# Editing a minibinder against the putative N-acetyltransferase YsnE

Target, putative N-acetyltransferase YsnE: MKIQEEDPGTDDVHALLLEHLADMHSHSPPESTHALDMVALRNPDITFWSVRDEGVLQGCGALKQLDAESAEIKSMKTAPAHLRKGVAQLLLSHMLEVAKTRGLKYLLLETGTPEAFTPARQLYARHGFVECEPFADYKLDPYSVFMRCDVAAV

Starting binder: GPKVSLDELAEMAARGTGMDEVLDELLAFLENKLYDTEEAREKIGRAIMAIIMFGSLPTQRRLAESEEFYEFMRKVQ

Co-folded model of the target and the binder:
């Protein structure tokens, strides 16, 4: 498996990100995503990575700078066919190293309360994330769990 | 109807914050089927991807529950 920074404008990345919506609702993911525009992901405050194995997309994640000391992990998604292969752990470990290189104090994230998010919550807890109050413009919601990691402690 | 222009929708989406407000306006565009031009489809697509990337899980769930969103995605193939 190979992690790389890339432009999220490819059809396979769009499909993977849209699978996230299917996890929240009974609808199937949309048939095609090639018409969608990824301009928002080309913001200099955002870095996007993929994990690929022989060109095949395994997962992705993004890091959004919040301020001088903090960044948010966004869009962590592992393709269903590639679950339990350590893709999310590889991405998370990489983003922690990037945070250290950037001199960040905190990484933050939102994950979910439903049972489907239990593996994600456990992964983050194993990497030093602890529950915290909503950050930035997030609001309390029964569906949401917010977590923070002190980058120096890991 | 939407309370903002397509340009304003795209600018709101590009900020990467306030995704509930982006979604409210996006849904107004979709409910009124205001996507007949390439410019409209492109800017609506930017807002969709911004919500997926930056929206809270509850905000993304609101998008995922919209029949108008799935209608849009089918029609802009």

All structures and outcomes here are computed, and none is confirmed by experiment.

## Trial 1: Leu63Gln + Ala64Glu + Gln77Thr

This variant is predicted to bind far more weakly and is dropped. Binder Leu63 and Ala64, in helix 4, originally rest against target Leu21, while Gln77 meets target Ser32. The variant has no reliable pose, but polar groups plausibly suit that leucine poorly.

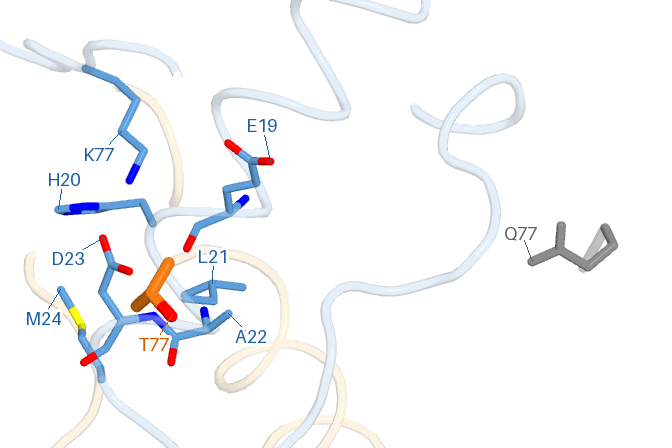
Gln77Thr overlaid on the earlier pose with target Leu21, Met24 and Lys77, the old side chain in gray, the new in orange and target residues in blue. In every panel, a dashed line is a polar contact in that particular model; the discussion ignores those that don't recur across predictions.

## Trial 2: Gly45Ala + Arg46Asn

Predicted binding is essentially unchanged, so the starting binder remains the working design. In helix 3, the new methyl group at 45 reaches target Leu36. Asn46 keeps the arginine's contact with target Val39 but loses its salt bridge to Asp37. Gain and loss may cancel, or both may be minor.

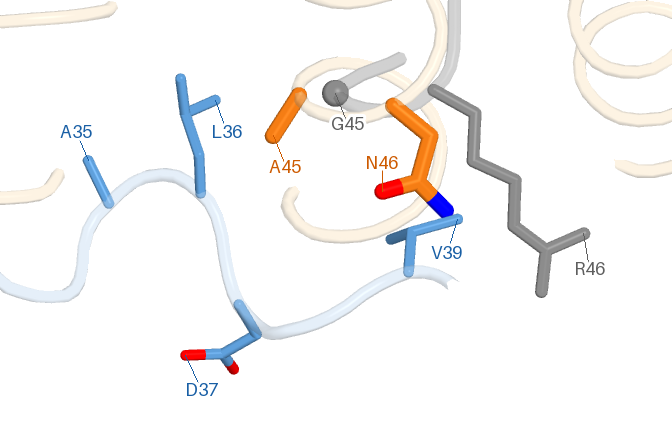
Gly45Ala + Arg46Asn beside target Leu36, Asp37 and Val39.

## Trial 3: Thr17Asp + Phe54Leu

The pair is expected to help and enters the working design. Binder loop residue Thr17 only grazes target Lys64, whereas Asp17 forms a salt bridge with it. In helix 3, Leu54 retains the contact with target Ile46 and the backbone hydrogen bond to Lys74, and trades Ala40 and Lys64 for Leu41. Charge pairing, a better aliphatic fit, or both could be responsible.

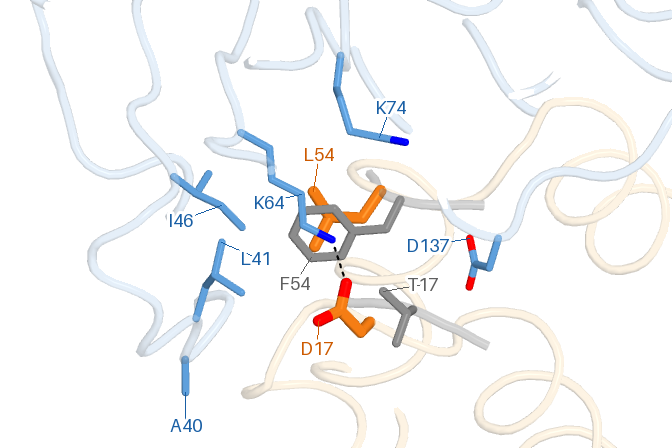
Thr17Asp + Phe54Leu with target Leu41, Ile46, Lys64 and Lys74.

## Trial 4: Ala13Phe + Ala14Gln + Arg15Gln

These helix 1 edits are expected to hurt and are not kept. Phe13 gains contact with target Leu41, and Gln14 still hydrogen-bonds to the backbone of target Arg42. However, position 15 loses its backbone bond to target Asn43, as does binder Gly16 to target Lys64. The larger side chains may displace this segment.

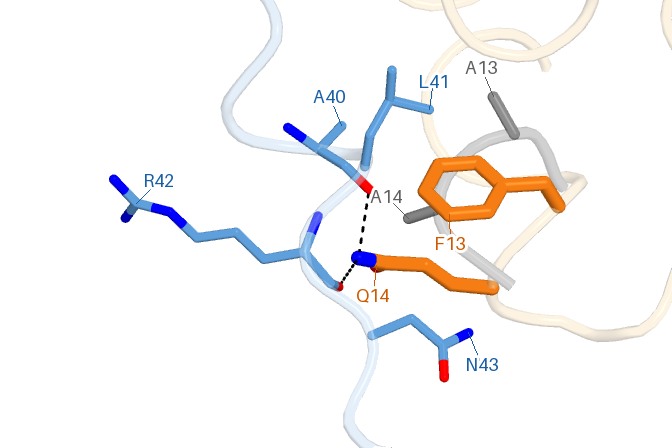
Ala13Phe and Ala14Gln near target Leu41, Arg42 and Asn43.

## Trial 5: Leu57Ile + Tyr70Glu

The prediction hardly moves, and the working design stands. Ile57, in helix 4, preserves leucine's contacts with target Glu110, Thr111 and Phe117 and adds Met24, suggesting that either isomer fits. In helix 5, Glu70 replaces tyrosine's packing against target His27 with a hydrogen bond.

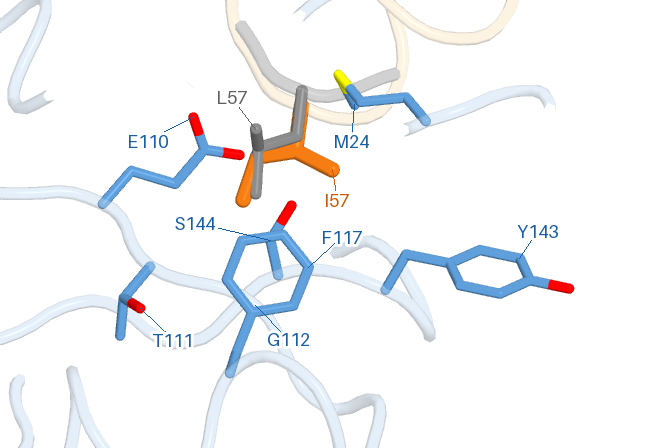
Leu57Ile among target Met24, Glu110, Thr111 and Phe117.

## Trial 6: Leu54Lys + Gly55Ala

Much weaker binding is predicted, and both edits are discarded. No dependable pose emerges, so any explanation is tentative. Lysine would bring a charge to where binder Leu54 meets target Leu41 and Ile46, close to the positive Lys74. Alanine may also restrict the loop that follows helix 3.

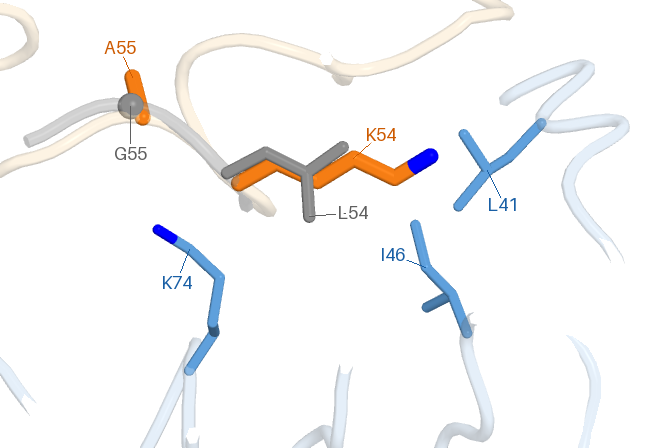
Leu54Lys + Gly55Ala overlaid on the earlier pose, with target Leu41, Ile46 and Lys74.

## Trial 7: Met49Tyr + Ser56Lys + Ala64Tyr

The combination is expected to hurt badly and is rejected. Tyr49 keeps methionine's contacts with target His14 and Leu17 and hydrogen-bonds to the Pro8 backbone. Lys56 adds a salt bridge to target Asp137, and Tyr64 spreads from target Leu21 onto Ala22 and His25. Yet binder Leu63 and Phe69 both lose target Leu21, so the added bulk may pry existing packing apart.

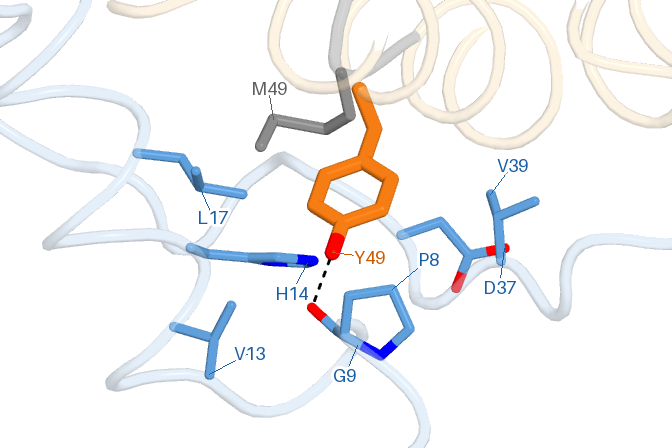
Met49Tyr beside target Pro8, His14 and Leu17.

## Trial 8: Ser56His + Leu57Ser + Arg61Ser

This set is predicted to bind far more weakly and is set aside. His56 contacts target Tyr138, as serine did. Ser57 hydrogen-bonds to target Glu110 but gives up leucine's packing with Thr111 and Phe117, while Ser61 loses target Tyr143. Shortening these helix 4 side chains probably leaves space unfilled.

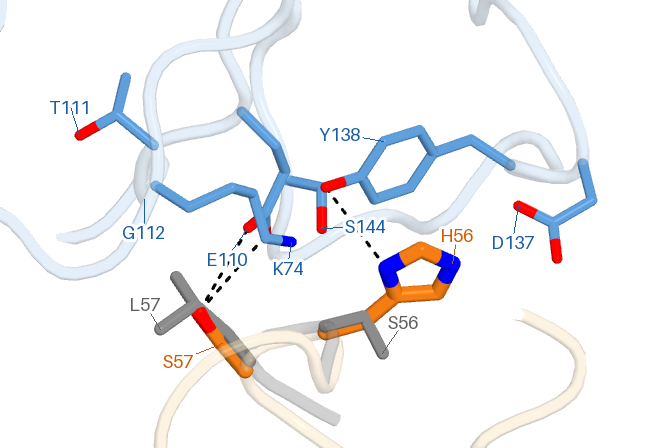
Ser56His and Leu57Ser near target Glu110, Thr111 and Tyr138.

## Trial 9: Pro58Lys + Met73Leu

No real change in binding is predicted, and neither edit is adopted. Leu73, in helix 5, covers target Pro30 and Leu36 as methionine does, a like-for-like hydrophobic exchange. At the start of helix 4, Lys58 merely brushes target Asp141, which proline rested against, and forms no salt bridge.

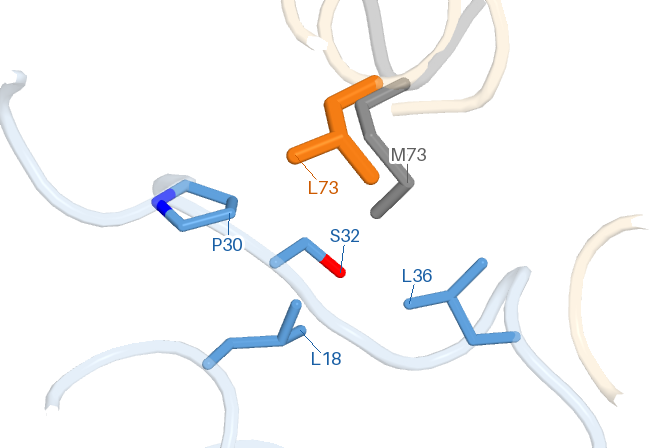
Met73Leu with target Pro30 and Leu36.

## Trial 10: Arg15Glu + Glu42Pro + Ile52Lys

A large loss in binding is predicted, so the working design stays. The variant cannot be placed with confidence. Binder Ile52 normally lies against target Leu17, Leu18 and Leu21, where a charge would be costly to bury. Proline could also distort helix 3, and Glu15 might disturb the backbone bond to target Asn43.

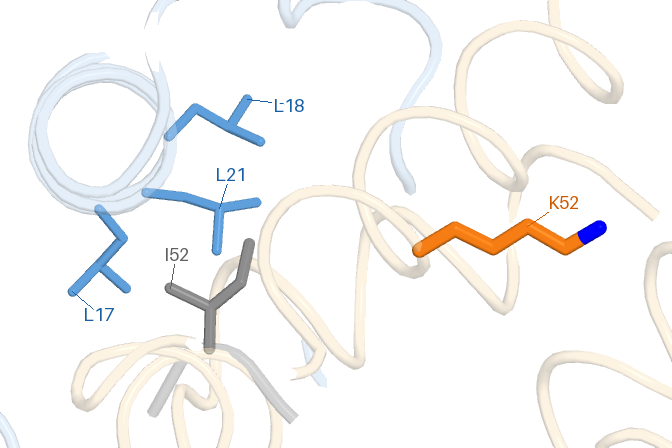
Ile52Lys overlaid on the earlier pose, beside target Leu17, Leu18 and Leu21.

## Trial 11: Pro58Tyr + Tyr70Asp

Predicted binding stays about level, and the edits are left behind. Tyr58 has only glancing contact with target Asp141, and Asp70 loses tyrosine's contact with target His27. Neither original contact seems essential.

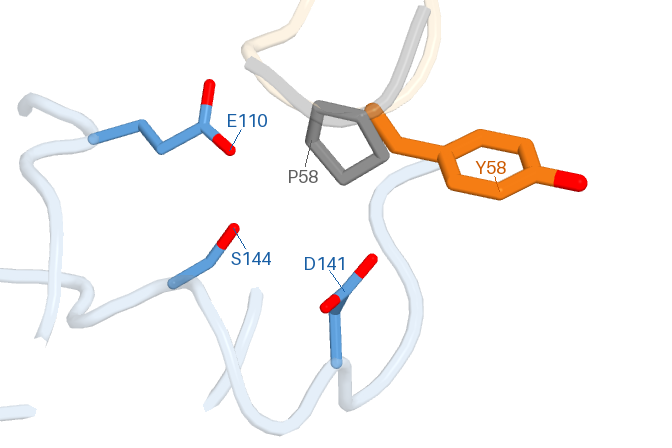
Pro58Tyr near target Glu110 and Asp141.

## Trial 12: Ile52Trp + Phe72Ile

This pair is predicted to bind more weakly and is not retained. Trp52 keeps target Leu21 but leaves Leu17 and Leu18 for His20 and Met24. Binder Leu63 and Ala64 also lose target Leu21, suggesting that the indole is too large for isoleucine's place. Ile72 gives up only a marginal contact with target Leu36.

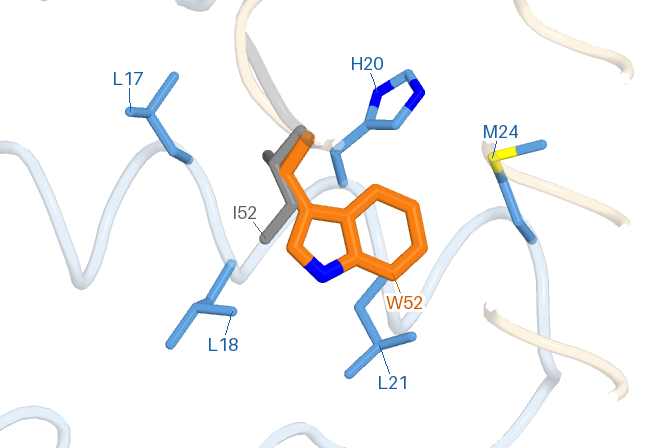
Ile52Trp with target Leu17, Leu18, His20, Leu21 and Met24.

## Trial 13: Arg46Val + Met53Ser + Pro58Tyr

Together these are expected to hurt, and they are dropped. Binder Met53 reaches from helix 3 to target Pro8, Leu17 and Phe48; serine keeps only the backbone hydrogen bond to target Ser75. That lost hydrophobic packing is the likeliest cause, since position 46 is peripheral before and after, and Tyr58 appeared tolerable in trial 11.

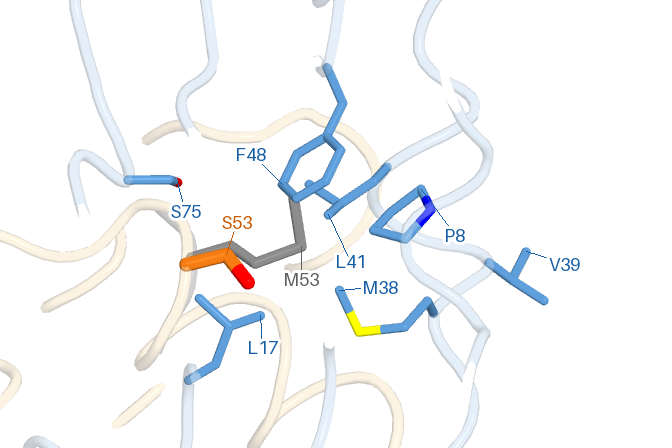
Met53Ser among target Pro8, Leu17, Phe48 and Ser75.

## Trial 14: Gly16Ile + Pro58Asn

Tighter binding is predicted, and both edits join the working design. In the binder loop, Ile16 preserves glycine's backbone bond to target Lys64 and adds side-chain packing against Asn43, Ile46 and Lys64. Asn58 only skims target Asp141. The newly covered surface makes Ile16 the more plausible contributor, although it is not tested alone.

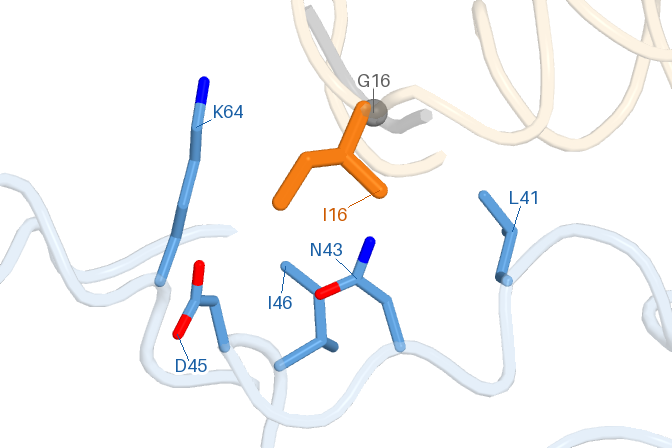
Gly16Ile against target Asn43, Ile46 and Lys64.

## Trial 15: Asp17Trp + Gly45Ala + Arg74Glu

This variant is predicted to bind more tightly and becomes the working design. Trp17 exchanges the salt bridge for packing against target Lys64, Leu66 and Ala136. Lysine's long hydrocarbon stem can support a ring, so this site may reward coverage more than charge pairing. Ala45 again reaches target Leu36, while binder position 74 has no stable target contact either way. The edits' separate shares are unknown.

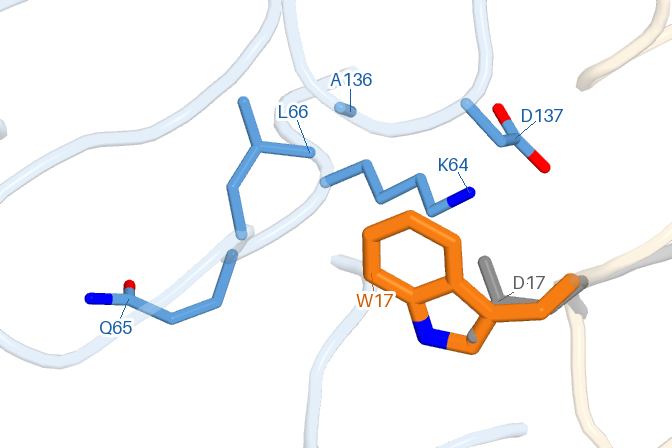
Asp17Trp with target Lys64, Leu66 and Ala136.

## Trial 16: Met53Tyr + Asn58Tyr

The pair is expected to hurt severely and is discarded. Tyr53 keeps methionine's partners, adds target Val13 and His14, and hydrogen-bonds to the Pro8 backbone. Tyr58 settles against target Asp141. These local gains do not explain the outcome. Farther away, binder Phe69 and Tyr70 lose target Pro30, hinting that the rigid ring at 53 shifts the binder.

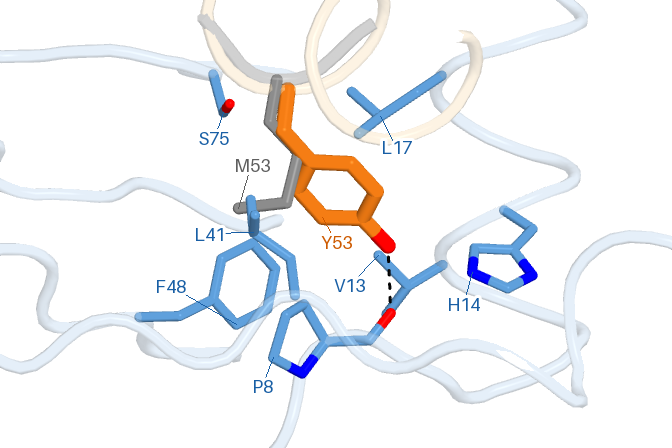
Met53Tyr among target Pro8, Val13, His14, Leu17 and Phe48.

## The final design

The best design overall comes from trial 15 and is predicted to bind far more tightly than the start, with a confidently modelled interface. It carries Gly16Ile + Thr17Trp + Gly45Ala + Phe54Leu + Pro58Asn + Arg74Glu.

Final binder: GPKVSLDELAEMAARIWGMDEVLDELLAFLENKLYDTEEAREKIARAIMAIIMLGSLNTQRRLAESEEFYEFMEKVQ

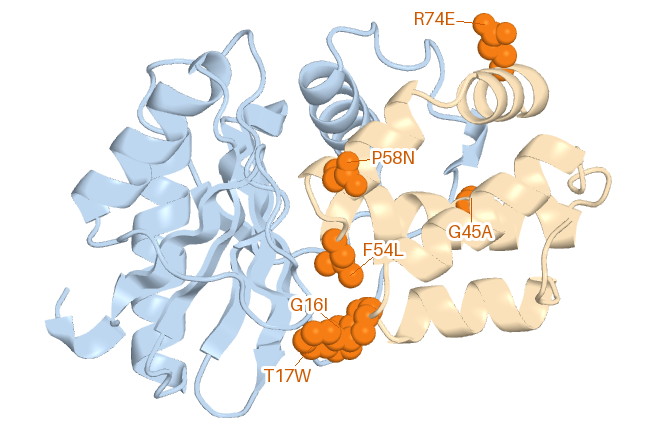
The final complex, with the target pale blue, the binder pale orange and side chains that differ from the start as orange spheres.

## What this target wants

The predictions favor a core of medium-sized hydrophobic side chains. Binder Ile52 covers target Leu17 and Leu18, flexible Met53 reaches Pro8, Leu41 and Phe48, and Leu54 meets Leu41 and Ile46. Leucine or isoleucine at binder 57 fits against target Met24 and Phe117. Binder Leu63, Ala64 and Phe69 surround target Leu21, while Ala45, Met49 and Met73 cover target Leu36. Backbone hydrogen bonds to target Lys64, Lys74, Ser75 and Glu110 accompany this packing.

Added bulk is favored in the binder loop at 16 and 17, with isoleucine and tryptophan around target Lys64. Binder positions 58 and 70 appear permissive.

Because the edits came in groups, the warnings are inferences. The predictions disfavor charged or small polar residues in the core, and larger rings at binder 49, 52, 53 and 64, where new contacts repeatedly coincide with lost packing elsewhere.